# A nanobody against a durum wheat epimerase/dehydratase

The target is an NAD-dependent epimerase/dehydratase domain-containing protein from Triticum turgidum subsp. durum.

Target sequence: MDPCRIIDGEADETCWSDLEFCKNTKTAAEQAAWELAKERKLDLVVINPPLVLGPLLQTVVNASTLHTAKYLDGSMQTYTNAAQAYVHVWDVADAHVRAYEMPNAHGQYLCAGRTLHRSEVCCILAKFFLEYPVPTRCKEGAGEMKKGCRFSSRRIMELGVGITPASQCLYDTVTSLQDKGILPRRHADMS

Starting nanobody (VHH): QVQLVESGGGLVQAGGSLRLSCGASGTSYIPNIMGWYRQASGKQRELVASIYSRGYTRYADSVKGRFTISRDNAKNTVYLQMNSLKPEDTAVYYCKALKFTDDDYDEYWGQGTQVTVSS

This is the structural model for those sequences.
Amino acid sequence: MDPCRIIDGEADETCWSDLEFCKNTKTAAEQAAWELAKERKLDLVVINPPLVLGPLLQTVVNASTLHTAKYLDGSMQTYTNAAQAYVHVWDVADAHVRAYEMPNAHGQYLCAGRTLHRSEVCCILAKFFLEYPVPTRCKEGAGEMKKGCRFSSRRIMELGVGITPASQCLYDTVTSLQDKGILPRRHADMS
Amino acid sequence: QVQLVESGGGLVQAGGSLRLSCGASGTSYIPNIMGWYRQASGKQRELVASIYSRGYTRYADSVKGRFTISRDNAKNTVYLQMNSLKPEDTAVYYCKALKFTDDDYDEYWGQGTQVTVSS
């Protein structure tokens, strides 16, 4: 089943290939949770996040972090007509902990926040961080924006996992890049 | 909207301690991020420490190991315990709160409290 295929407006755990989607969203938190489940010989529960954003867990820029950084460092003059689901790294970590602790946790769980078009991502970044040359034009020109796939997080939320706003995902990602010296620090305003 | 009220500033000798507090009022929602910034005379305002509603913390390198930020979500209050104070910690300390929506955030600042560390 194609995980980007939309049925009734949202995709859920029943409509996608587990391994193909997960390969593009691996994180340090996911790797740590796999190692813990293996060590403890506990019930295996699979957490499927989309693109994971938030503070860096390591000092090295990974593909997820580069996804945001490329819109800030002047390397991109335009954004593409595309949409992507995002999730905060701490929500993903919380999902793994809850799945380990809860005796009723079983099988596969989507852990996804909002799906944002690249124009929305760039709009948020430009609004939040005035010092960066964020692209303002679509590479494909004017036209209908692609909507992308939306994903249901109902099952993981029933375990008590909260979903962080997408704006905070982007904010936390950029501030982490600044703290690590990967992006120049925003000039402090006296106002 | 959210109003932030700082307290706990003052004059202290080098090596001493102070505890700052900042209460947030005017909201039933807990701000997503609260924290402390400082501005020494003639310098830019800089992050000192921040704490998320879930308890995660960030610290400036210059204060790690000496300062501790903590949060009481029931009171919408953030605290900064400042130990082993140095003259270079002298600044006006400002409380900041961020409240996120889907595509924006609201930023709130306190009035500032003076911390002076004598040699």

## The site

The site includes the target's helical stretch from A166 to D179, a face around W90, and a patch formed by R114, L116, E120, K127 and F128. The binder's CDR2 starts out facing target W90, D172 and D179, while CDR3 reaches from target Y171 and S167 to R114 and K127.

Numbering is sequential along each chain, with no antibody scheme. All structures and binding effects here are computed, and none has been measured. Each candidate mutates the working design, the best one so far.

## CDR2 and the aromatic contacts

Y52→K + R58→F, both in CDR2, scores far below the starting design. Y52 packs against target W90 and hydrogen-bonds to D172, while R58 forms a salt bridge with target D179. The candidate cannot be placed reliably on the target, and neither mutation can be blamed alone.

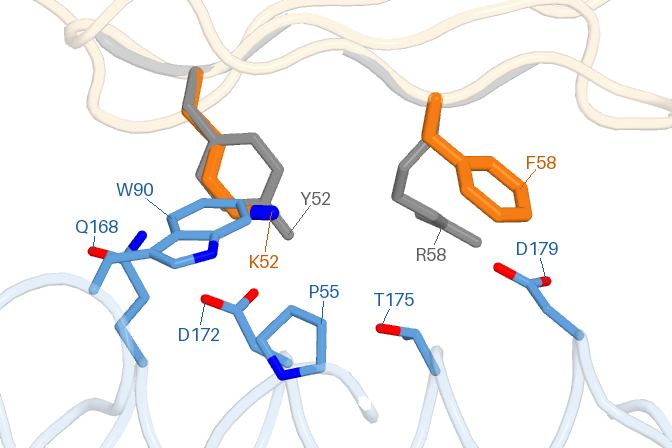
Y52→K + R58→F laid onto the earlier pose near target W90, D172 and D179, with old side chains gray, new ones orange and target residues blue. Here and below, any dashes link polar atoms that lie close in one sampled model; some don't hold up in repeat predictions, and the text doesn't count them.

For Y56→N + F100→A, in CDR2 and CDR3, the predicted effect is strongly negative. Y56 rests on target W90, and F100 sits among target P165, S167, Q168 and Y171. Without these rings no dependable binding mode emerges, plausibly because too much packing surface is gone.

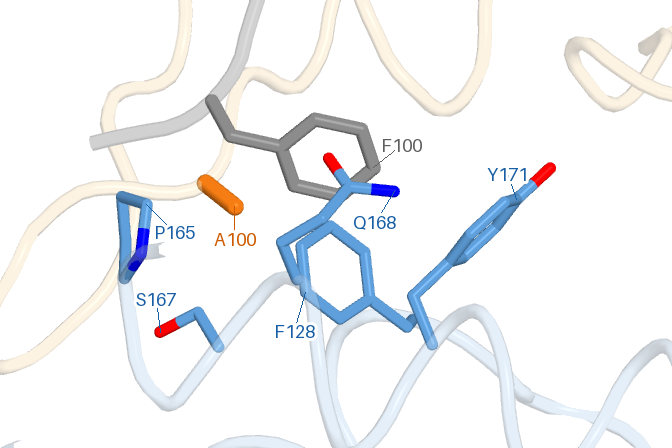
F100→A among target F128, P165, S167, Q168 and Y171.

## The target's R114 patch and W90 face

D103→Y in CDR3 is a better predicted binder and becomes the working design. The aspartate touches target I124 and has a backbone hydrogen bond to K127, whereas the tyrosine lies against target R114, L116 and E120. Binder D102 also gains a hydrogen bond to the backbone of target A166. The gain may reflect broader packing and the removal of a negative charge near E120.

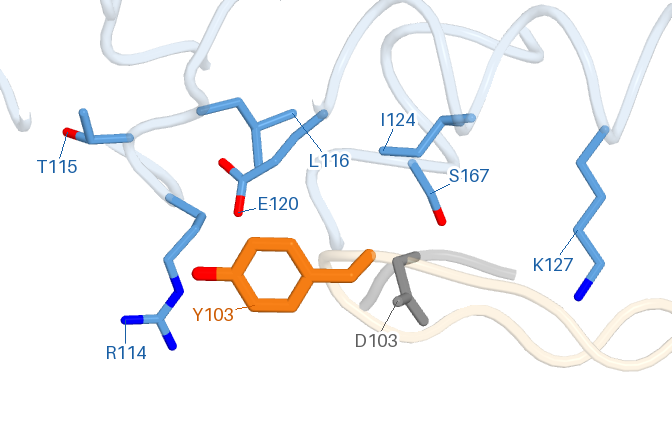
D103→Y beside target R114, L116, E120 and I124.

Y103→R scores about level with the working design, so tyrosine stays. Arginine trades the ring's packing for a salt bridge to target E120, but sits near the like-charged R114, and binder D102 loses its bond to target A166. These effects may cancel.

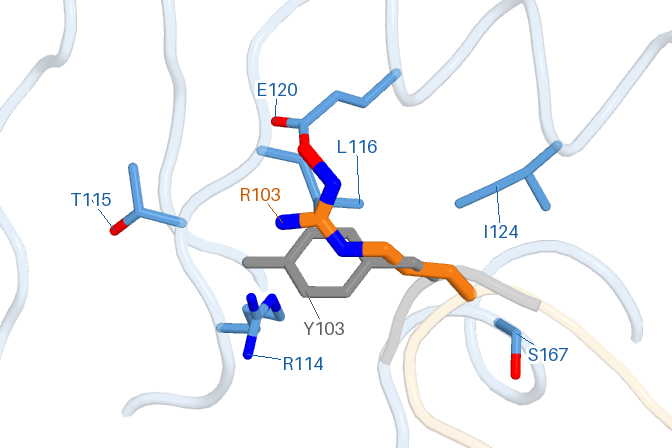
Y103→R near target R114 and E120.

R54→D in CDR2 is a much poorer predicted binder. The arginine forms salt bridges with target D91 and D94, while aspartate only grazes target W90. A short acid probably offers little packing and the wrong charge for this acidic edge.

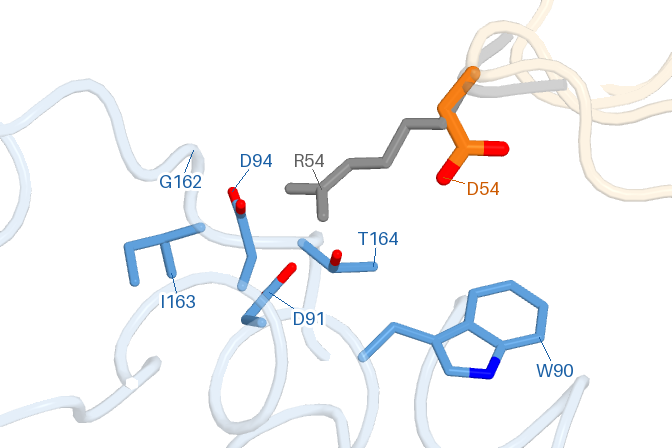
R54→D near target W90, D91 and D94.

Y52→V + D104→Y, in CDR2 and CDR3, scores below the working design. Valine still reaches target W90 but loses D172. Tyrosine at 104 keeps the backbone hydrogen bond to target S167 but gives up the packing and salt bridge with K127. Either mutation could account for the drop.

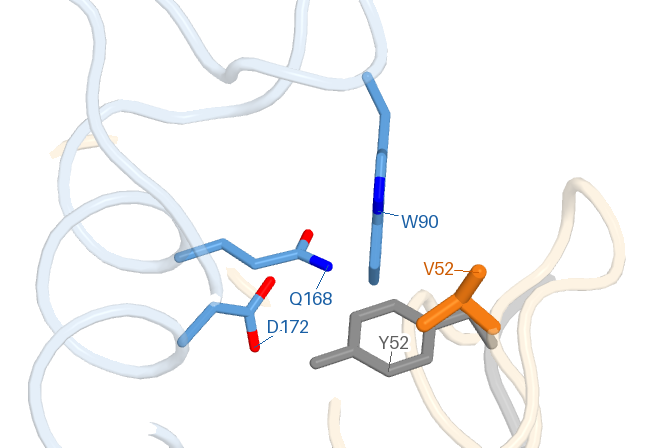
Y52→V beside target W90 and D172.

With Y56→D + L98→I, in CDR2 and CDR3, the predicted effect is roughly neutral, and the pair is not kept. Position 56 still leans on target W90 and position 98 on target Y171, suggesting that these contacts allow some variety.

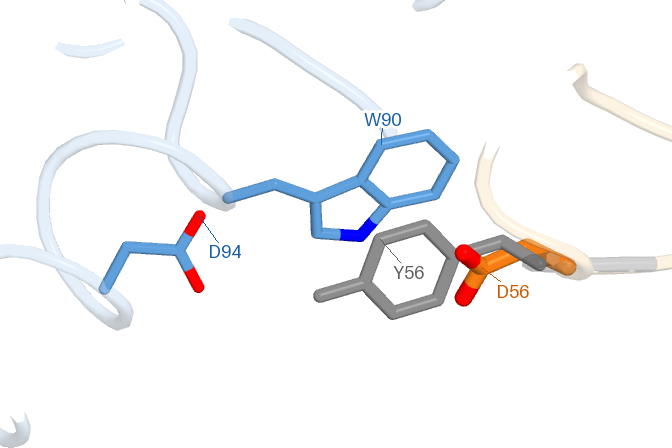
Y56→D near target W90 and D94.

The predicted effect of Y103→E is negative. Glutamate forms a salt bridge with target R114, but loses the packing on L116 and brings its charge close to E120. Both acids at binder position 103 fare worse than tyrosine while arginine does not, which points to repulsion by E120.

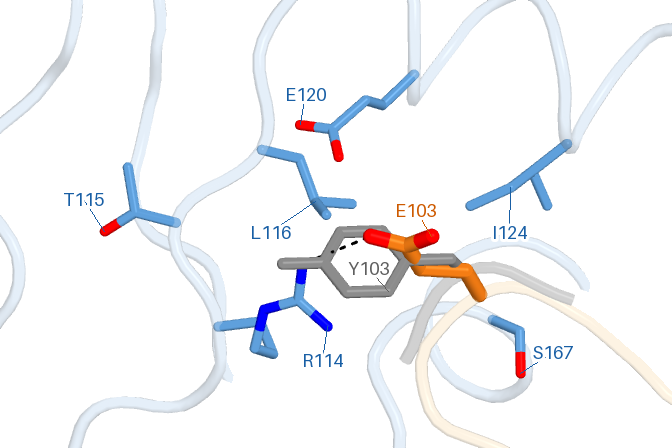
Y103→E beside target R114, L116 and E120.

R54→Y + Y105→K, in CDR2 and CDR3, scores above the working design, and both mutations are carried forward. Position 54 exchanges its salt bridges for packing on target H88 and W90 and hydrogen bonds to H88 and D172, a setting suited to a ring with a hydroxyl. Position 105 moves from target K127 and F128 to F128 and Y171, where lysine's long aliphatic stem can lie against the rings. Binder Y56 also picks up target P55, while binder Y52 leaves W90. The two mutations' shares of the gain cannot be separated.

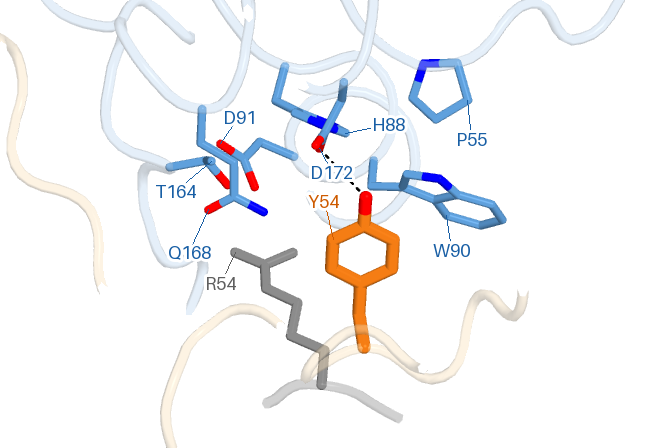
R54→Y among target H88, W90, D91 and D172.

## Around target S167, Y171 and D172

F100→I in CDR3 scores far below the new working design. Isoleucine retains most of the ring's partners but loses target P165. Binder D102 also loses its packing on target R114, its bond to A166 and its backbone pairing with S167. A different backbone bond to S167 and new hydrogen bonds from binder Y103 to target R114 and E120 do not compensate. The flat phenyl ring may both fill this spot and position the neighbouring loop.

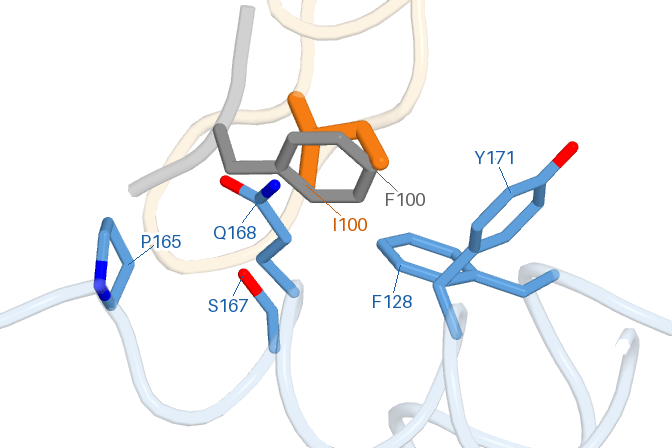
F100→I among target F128, P165, S167 and Y171.

The CDR3 pair D102→G + D104→E is a poorer predicted binder. Glycine keeps the backbone pairing with target S167 but loses R114 and A166, while E104 preserves the aspartate's contacts. Binder F100 comes away from target F128, and binder T101 loses its backbone bond to S167. New contacts from binder Y37 to target M190 and binder Y103 to target E120 are not enough, perhaps because glycine loosens the loop.

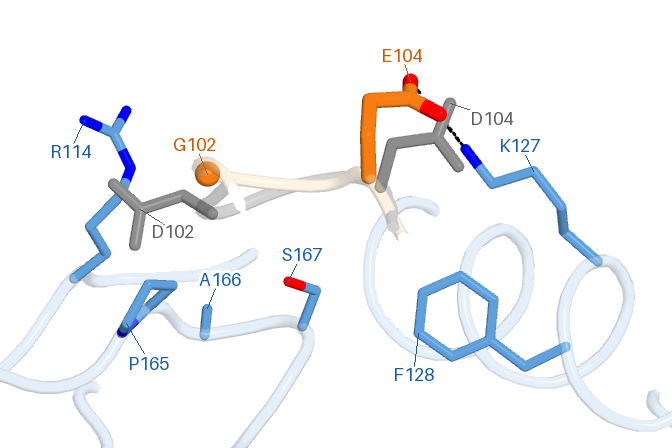
D102→G + D104→E near target R114, K127, A166 and S167.

D102→Q leaves the prediction essentially unchanged and is not adopted. Glutamine lacks the salt bridge to target R114 but still packs there, adds P165, and keeps the bonds to the A166 and S167 backbones. Packing and hydrogen bonding seem to matter more here than charge.

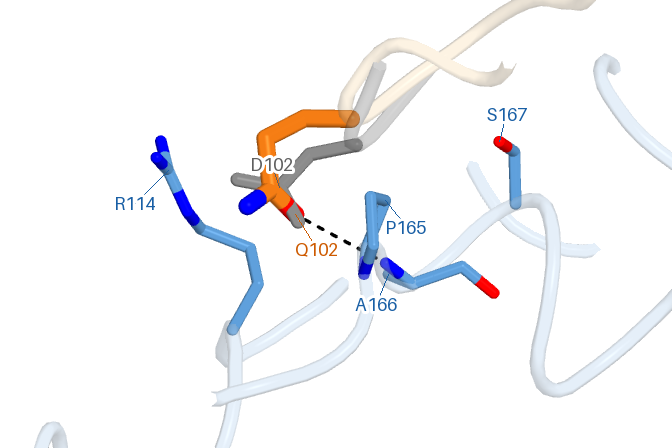
D102→Q beside target R114, P165, A166 and S167.

Y52→E + F100→L has a large negative predicted effect. Glutamate loses the tyrosine's hold on target D172, which may repel it, and only brushes Y171 and T175. Leucine loses target P165 and S167. The binder shifts, making new contacts elsewhere but breaking the hydrogen bond from its Y54 to target H88 and the packing of its L98 on target Y171. Either mutation may drive the shift.

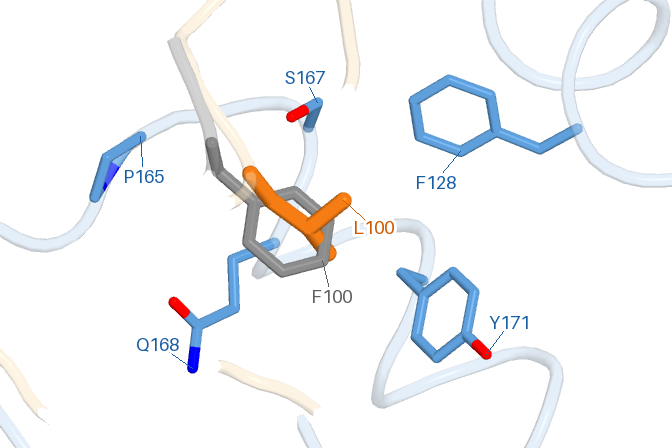
F100→L among target F128, P165, Q168 and Y171.

K105→N in CDR3 is a far poorer predicted binder. Lysine touches both F128 and Y171 on the target, whereas asparagine reaches only F128. The shorter, polar side chain probably cannot span the two rings.

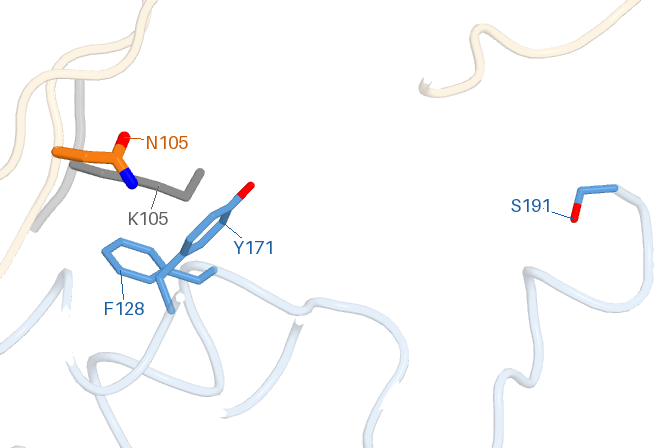
K105→N near target F128 and Y171.

D104→E alone scores on a par with the working design, which keeps its aspartate. Either acid makes the salt bridge to target K127 and the backbone hydrogen bond to S167. This suggests that glycine is the costly half of D102→G + D104→E.

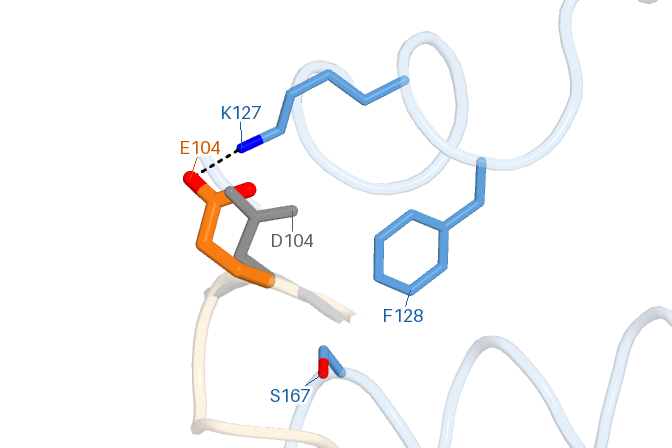
D104→E beside target K127 and S167.

For Y103→F the predicted effect is neutral, and tyrosine remains. Phenylalanine keeps the packing on target R114 and L116 and the backbone bond to K127, and also touches E120. The hydroxyl appears dispensable.

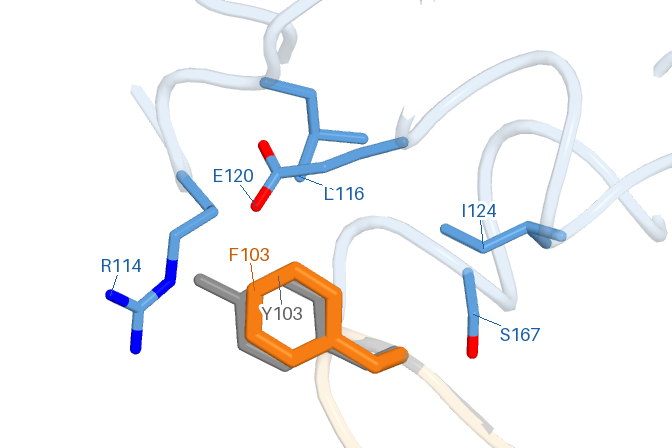
Y103→F beside target R114, L116 and E120.

Y52→A in CDR2 is a better predicted binder and becomes the working design. Tyrosine packs on and hydrogen-bonds to target D172, while alanine makes no lasting contact, so the contacts do not explain the gain. Possibly the large ring is surplus once binder Y54 engages target W90 and D172.

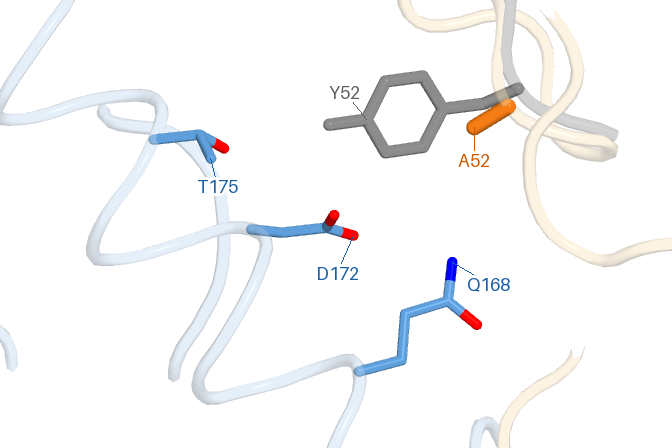
Y52→A near target Q168, D172 and T175.

## The whole interface

The best design carries Y52→A + R54→Y + D103→Y + Y105→K. It scores far above the start, and its interface is predicted with confidence.

Final sequence: QVQLVESGGGLVQAGGSLRLSCGASGTSYIPNIMGWYRQASGKQRELVASIASYGYTRYADSVKGRFTISRDNAKNTVYLQMNSLKPEDTAVYYCKALKFTDYDKDEYWGQGTQVTVSS

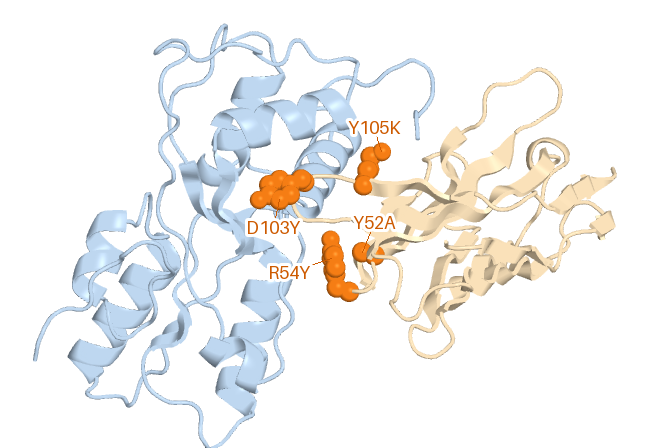
The final complex, with the target pale blue, the binder pale orange and side chains that differ from the start as orange spheres.

The predictions favor a CDR3 whose backbone hydrogen-bonds to target S167, with phenylalanine at 100 packed from target P165 to Y171 and a long side chain such as lysine at 105 spanning target F128 and Y171. They favor aspartate or glutamine at 102, an aromatic ring or arginine at 103, and either acid at 104 facing target K127. In CDR2 they favor tyrosine at 54 against target H88, W90 and D172, tested only alongside K105, and alanine at 52 in that setting. Binder Y56 and R58 keep their contacts with target W90 and D179, though neither is tested alone.

The predictions argue against aspartate at 54, an acid at 103, asparagine at 105 and probably glycine at 102. Every candidate that replaces the ring at 100 with an aliphatic side chain is a far poorer predicted binder.